Tuning a nanobody against an elongation factor Tu-type domain

The target is an elongation factor Tu-type domain-containing protein from Candidatus Poseidoniales, and the sequence shown may be a single domain of it. The site spans strands and loops, mixing hydrophobic and charged side chains.

Target: MNQIILGFSVEPNSEVKESLNQGDDSVTWIGGDIIYHIIDQFEEWKEKTKEDMDAAARENLVYPGKLLYLENHTFRNKGPAIVGMRVLGGRVHLGQRLMKLDGTPVGQVKSLRSRASEDLKEAKQGEEIAVAVMGPTVGRHIEELDEFYVDIPESHVPRLAKVELTELEKEILEDIVRLHRKDDHFWGRRHVG

Starting nanobody: EVQLVESGGGLVQPGGSLRLSCTTSTSISSFDAVGWYRQAPGKQRELVASIFNTGWLNYADSMKGRFTISRDNARNTVFLEMNNLTTEDTAVYYCNAARFRWEGGTVEYWGQGTQVTVSS

Predicted structure:
Amino acid sequence: MNQIILGFSVEPNSEVKESLNQGDDSVTWIGGDIIYHIIDQFEEWKEKTKEDMDAAARENLVYPGKLLYLENHTFRNKGPAIVGMRVLGGRVHLGQRLMKLDGTPVGQVKSLRSRASEDLKEAKQGEEIAVAVMGPTVGRHIEELDEFYVDIPESHVPRLAKVELTELEKEILEDIVRLHRKDDHFWGRRHVG
Amino acid sequence: EVQLVESGGGLVQPGGSLRLSCTTSTSISSFDAVGWYRQAPGKQRELVASIFNTGWLNYADSMKGRFTISRDNARNTVFLEMNNLTTEDTAVYYCNAARFRWEGGTVEYWGQGTQVTVSS
């Protein structure tokens, strides 16, 4: 989360200056001698930050997916783990996070490759791909025949209701939502503005 | 044929530093992973550090903070900078490159190794 510091007729102290000098993009300073300019600059910063977040969310809608870790298809145990998987339903896209069927986080997809070693951005139901996942270690966190969901950000769930999903994708989405609602009754029902 | 040639080994005092280099005969970006392993007398070969083709780094826990792996794709070279060396770091250091394939599994390539000796 980005932080902003407002200074009226003052200079940033040494700790703030050090953060800014070290290139810490999480900290923004707005200062000046005229209060209305500071207010205007803060409102501009707020609006641009929201626009950037909304644009990123629109471009990266995460669809439901379910995957199977295939037997005898372990190519690297960690750093990242690289294993063969079959997409049982839905889809998986480069950069998405996986979780076990019980909701335990597994890690982030860093690459997808076809059986012919072609790089892919996405794999769909029925495809068998080599998946590089950063986070887990084979034999410790994941093992052959484990199944995974693509973990869907909560804010995406209402948006998925507005797109065309196959029957299997709808079932997978319902399972993912049900899983999250064990811990948060309203998960996936909140509107994010 | 893929060839890996290590250099930069030698004798160094405890607390000293060395930089190892490994030059590949083919494009270093053609491998899925490149890295360094070592084998001390009487021990099994162990991972020191590796770089995955997307740039992700993996260090053995005992090497964190002392060793740094990097690569120069234009020169087809991978480096290992070793700092604060101790006698326990004495080993033959091997360059390794790997390609991961659906059929046939993992294919690995190894250099001949370069000796690093840490002694007073």

Residues are numbered sequentially along each chain, not by an antibody scheme. Nothing here is measured in the lab: structures and binding outcomes alike are computed.

At the start, the nanobody's CDR1 loop forms a salt bridge from D32 to target R113. CDR2 lies against target R76, G79, P80, I82, K110, A132 and M134, while CDR3 covers the surface around target H73, F75 and R115. Each design modifies the current lead, the best sequence so far, beginning with the starting nanobody.

1. Q: Is S50F/N53P predicted to give a stronger binder, a weaker binder or no change? A: A stronger binder, which becomes the current lead. In CDR2, S50 hydrogen-bonds to target R76, whereas F50 rests against it, a pairing that can suit an aromatic ring and arginine. Binder position 53 only grazes target R113 before and after, and binder W56 gains contact with target P80. Neither replacement can be credited alone.

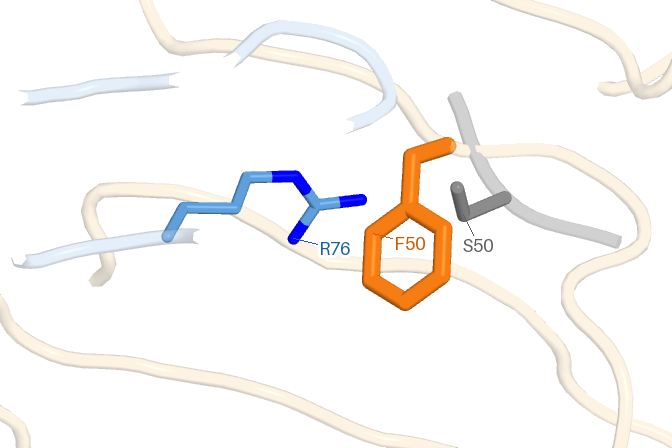
S50F beside target R76, with the old side chain gray, the new one orange and target residues blue. Only one of the repeated predictions is pictured each time, with dashes for its possible hydrogen bonds; the description keeps to bonds found in a majority of the models.

2. Q: With D32Y, would the nanobody be expected to hold the target more firmly? A: No, far less firmly. Binder D32 pairs with the positive charge of target R113, and with tyrosine there is no reliable predicted complex. Lost charge, added bulk or both may be responsible.

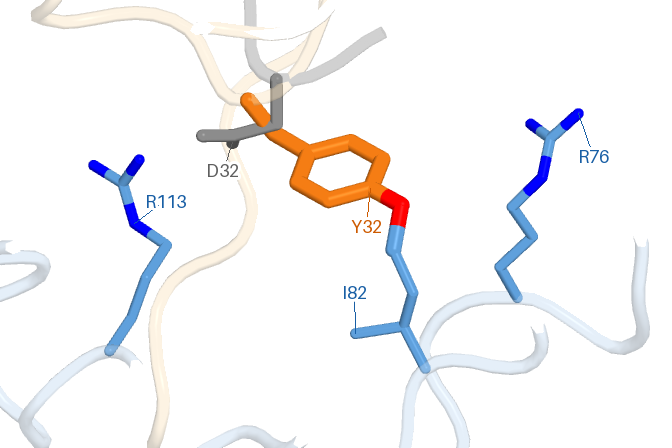
D32Y with target R76, I82 and R113.

3. Q: Does W102H/T106K leave the target bound more firmly than the current lead does? A: No, much less firmly in the prediction. In CDR3, W102 nestles among target L70, H73, F75, G84, R115, E128, I129 and A130 and hydrogen-bonds to H73, while T106 bonds to the backbone of target F75. The variant cannot be placed confidently. Histidine may fill too little space, or lysine may be too long for the backbone bond.

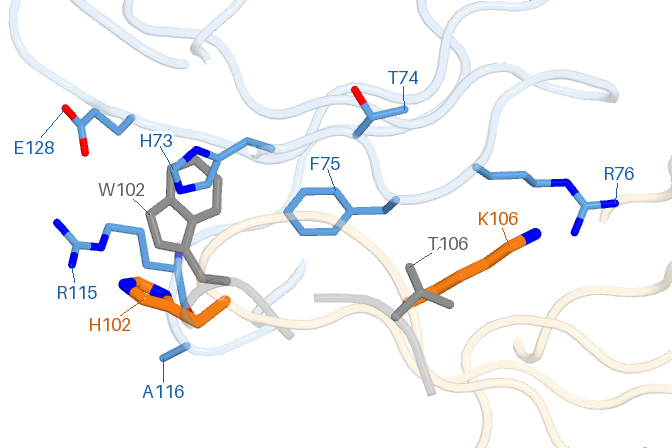
W102H/T106K laid onto the earlier pose, near target H73, F75 and R115.

4. Q: Does F100D/R101H give the target a stronger predicted partner? A: No, a far weaker one. Binder F100 lies against target F75 and I82, while binder R101 merely brushes F75. The variant's placement is uncertain, but a carboxylate plausibly suits this hydrophobic patch poorly.

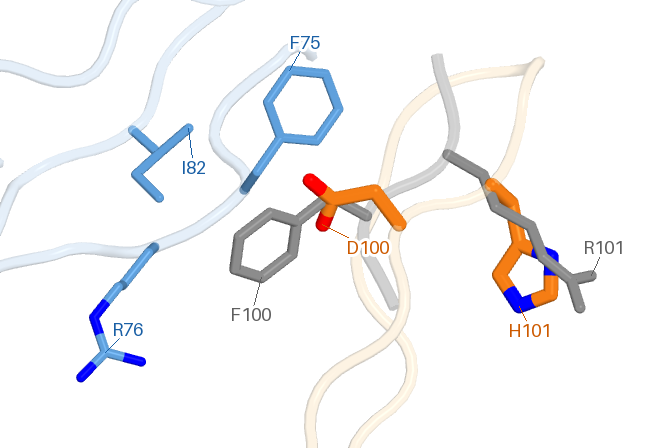
F100D/R101H laid onto the earlier pose, with target F75, R76 and I82.

5. Q: Where does T106V fall: stronger binder, weaker binder or no change? A: A much weaker predicted binder. No dependable pose emerges. Valine resembles threonine in shape but has a methyl in place of the hydroxyl, which suggests that binder T106's hydrogen bond to the backbone of target F75 matters.

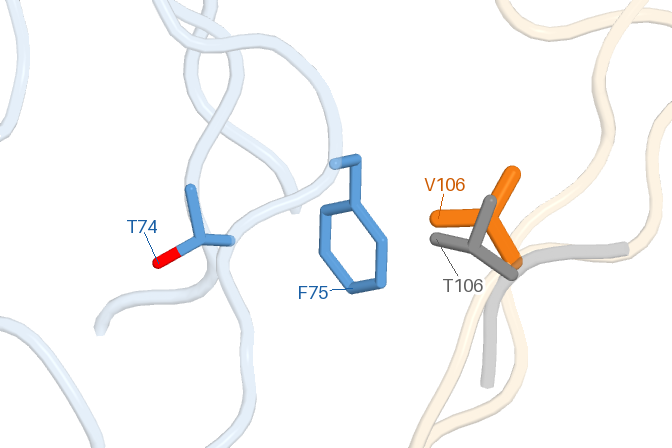
T106V beside target T74 and F75.

6. Q: If the nanobody carried E108D, would its modelled grip be firmer? A: No, far looser. Binder E108, in CDR3, has no steady contact with the target, yet shortening it leaves no convincing complex. The contacts do not explain this result.

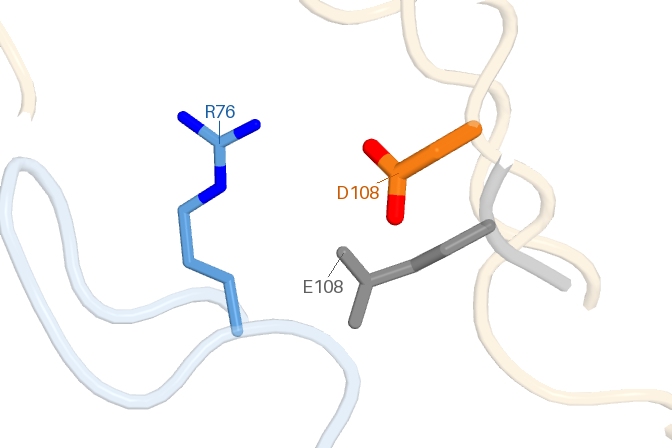
E108D with target R76.

7. Q: Is the target predicted to be held more firmly after F100H/T106S? A: No, about as firmly, so the current lead stays. Binder H100 keeps contact with target F75 but exchanges target I82 for A130. Binder S106 retains the backbone bond to F75 and also leans on that residue, consistent with a hydroxyl being useful here. The pose shifts: the backbones of binder S29 and F31 bond to target R113, and binder D32 reaches target I82. Meanwhile binder W56 leaves target P80 and M134, and binder N58 loses its bond to the backbone of target G79. Gains and losses may cancel.

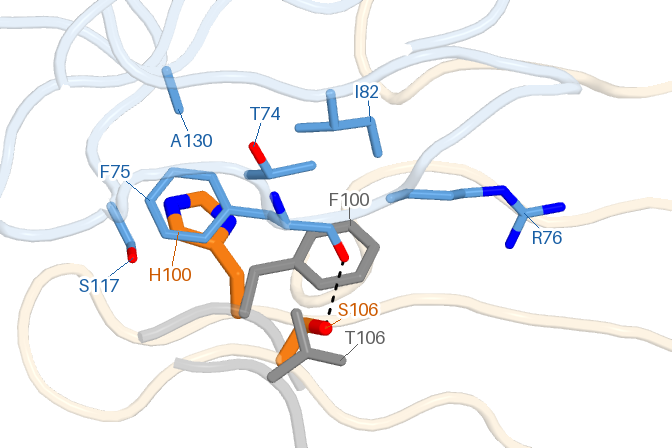
F100H/T106S with target F75, I82 and A130.

8. Q: Can the target expect a stronger partner from F50W/W102Y? A: No, a much weaker one is predicted. In the current lead, binder F50 meets target R76 and binder W102 occupies the patch around target H73 and F75. The variant has no trustworthy pose. Both positions remain aromatic, so ring size or shape probably matters at one or both.

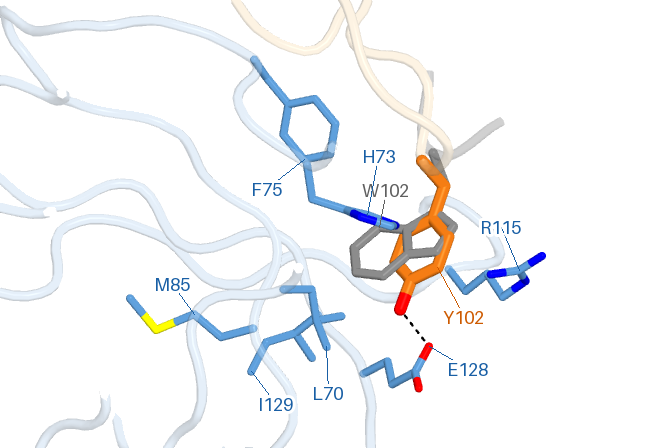
W102Y among target L70, H73, F75 and R115.

9. Q: Should W56F/F100Y be sorted as stronger, weaker or unchanged in predicted binding? A: Stronger, and both replacements join the current lead. Binder F56 touches target P80, K110 and M134 just as tryptophan does, and binder Y100 preserves the contacts with target F75 and I82. A smaller ring seems sufficient at 56 and a hydroxyl acceptable at 100, but the unchanged contacts do not explain the gain.

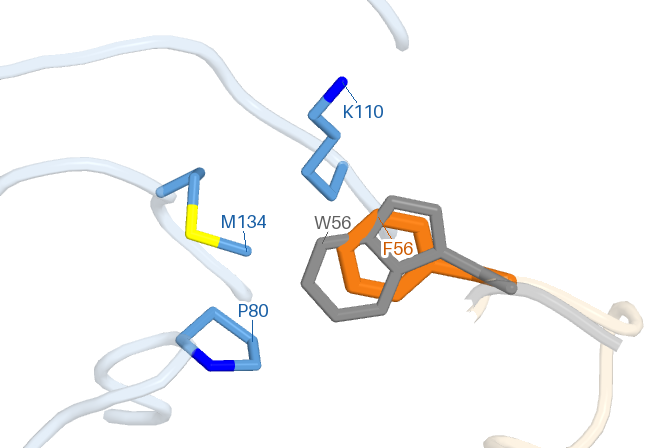
W56F against target P80, K110 and M134.

10. Q: Would F52L/N58D make the nanobody hold on more firmly? A: No, the computed hold is far weaker. In CDR2, F52 sits against target R76, P80 and I82, while N58 touches target G79 and M134 and bonds to the G79 backbone. No clear binding arrangement is found for the variant. Leucine lacks the flat ring and aspartate lacks the amide's hydrogen-bond donor, and either loss could matter.

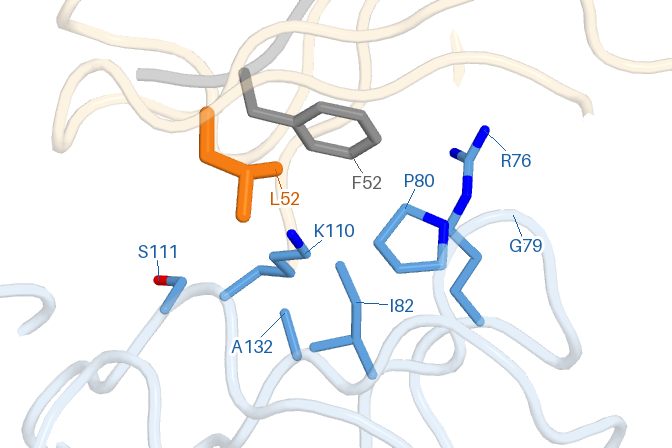
F52L near target R76, P80 and I82.

11. Q: Does D32Y/W102R leave the target more firmly bound? A: No, far less firmly, as modelled. The replacements remove the binder's acid opposite target R113 and its large ring beside target H73 and R115, and the new pose is unreliable. Arginine might be repelled by target R115, but D32Y alone is already damaging in design 2.

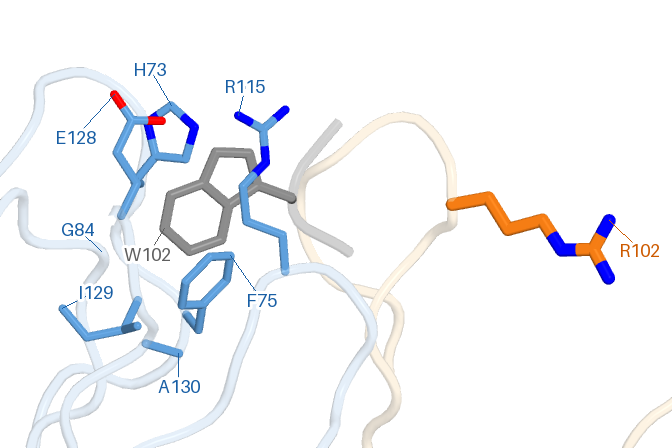
W102R laid onto the earlier pose, among target H73, F75, R115 and E128.

12. Q: Is F52S/N58D a stronger predicted partner than the current lead? A: No, a far weaker one. Its position on the target is unresolved. Serine probably cannot cover target R76, P80 and I82 as binder F52 does. However, N58D also appears in design 10, so disturbing the bond to target G79 could account for both results.

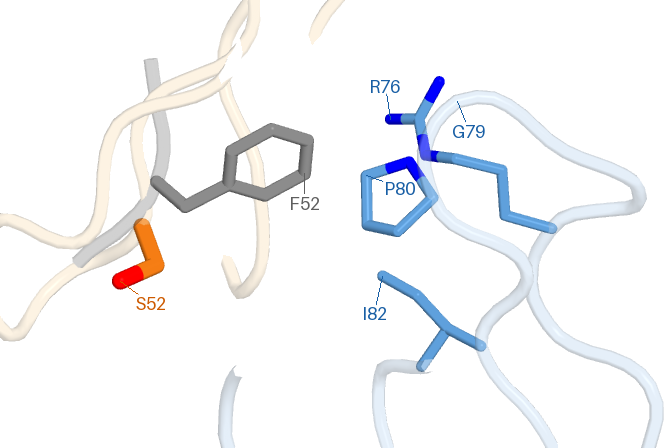
F52S near target R76, G79, P80 and I82.

13. Q: Which describes D32E/Y100W: stronger binder, weaker binder or no change? A: A much weaker binder, by prediction. The variant finds no credible pose. Glutamate keeps the charge that pairs with target R113, and tryptophan still offers a ring to target F75 and I82, but both are larger, so one or both may fit poorly.

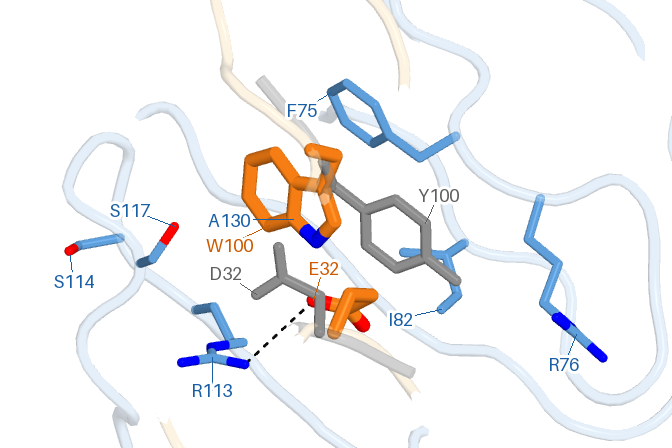
D32E/Y100W with target F75, I82 and R113.

14. Q: Given A33V/T106I, would the nanobody be expected to grip more firmly? A: No, much less firmly. Binder A33, in CDR1, scarcely reaches target R76, while binder T106 bonds to the backbone of target F75. The new contacts cannot be read reliably. Isoleucine lacks a hydroxyl, echoing design 5, though extra bulk at 33 may contribute.

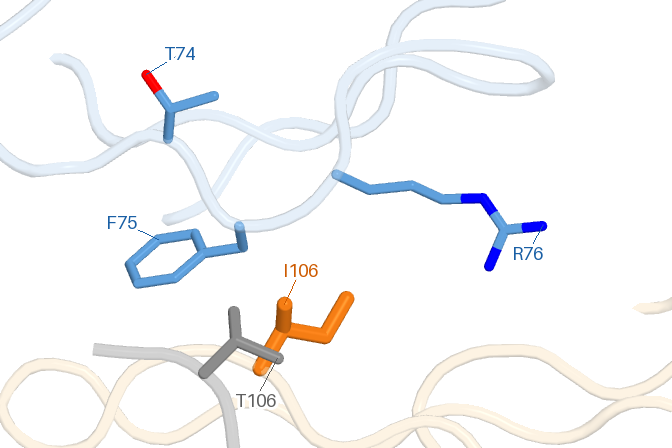
T106I beside target T74, F75 and R76.

15. Q: Does T54N leave the target more firmly bound in the prediction? A: Yes, more firmly, and it becomes the current lead. In CDR2, T54 touches target D119, whereas N54 hydrogen-bonds to the backbone of target K110. Binder W102 loses contact with target A130 and a hydrogen bond to target H73, although its backbone bond to H73 remains. The amide's new bond appears to outweigh these losses.

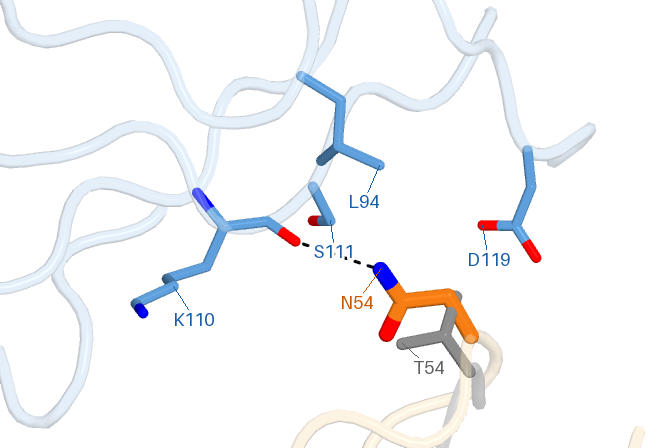
T54N with target L94, K110, S111 and D119.

16. Q: Does F50D/N54Y offer the target a stronger predicted partner? A: No, a far weaker one, and the current lead stands. Binder D50 forms a salt bridge with target R76 in place of the ring contact. Binder Y54 rests on target D119 and gives up the bond to target K110, while binder W102 recovers the contacts lost in design 15. These gains apparently cannot make up for losing the ring, the amide or both.

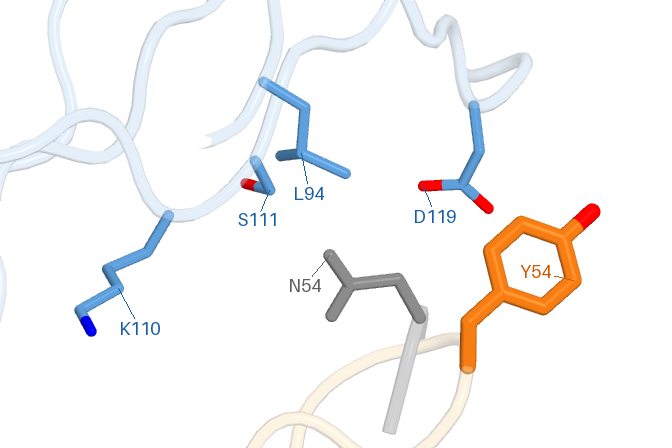
N54Y with target L94, K110, S111 and D119.

The best design overall is design 15, which carries S50F/N53P/T54N/W56F/F100Y and is predicted to bind far better than the starting nanobody.

Final nanobody: EVQLVESGGGLVQPGGSLRLSCTTSTSISSFDAVGWYRQAPGKQRELVAFIFPNGFLNYADSMKGRFTISRDNARNTVFLEMNNLTTEDTAVYYCNAARYRWEGGTVEYWGQGTQVTVSS

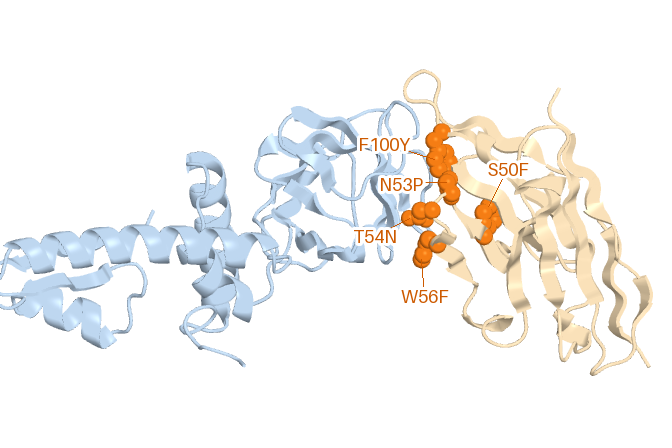
The final complex, with the target pale blue, the binder pale orange and side chains that differ from the start as orange spheres.

What does this target want from a binder? The predictions favor aromatic side chains over much of the site. In CDR3, that means tryptophan at 102 for the broad patch around target H73, F75 and R115, and a single ring at 100, such as tyrosine, for target F75 and I82. In CDR2, the favored combination has phenylalanines at 50, 52 and 56, spanning target R76, P80, I82, K110 and M134, with proline at 53 against target R113.

They also favor short polar side chains around these rings: binder D32 for the charge of target R113, asparagines at binder 54 and 58 for the backbones of target K110 and G79, and a small hydroxyl residue at binder 106 for the backbone of target F75.

The clearest binder replacements to avoid are D32Y, T106V and E108D, each sharply unfavorable alone. The predictions also disfavor replacing binder F52, N58 or W102, or putting aspartate or tryptophan at 50 or 100, though that evidence comes only from paired replacements. Neither similar chemistry nor an extra salt bridge guarantees that predicted binding is preserved.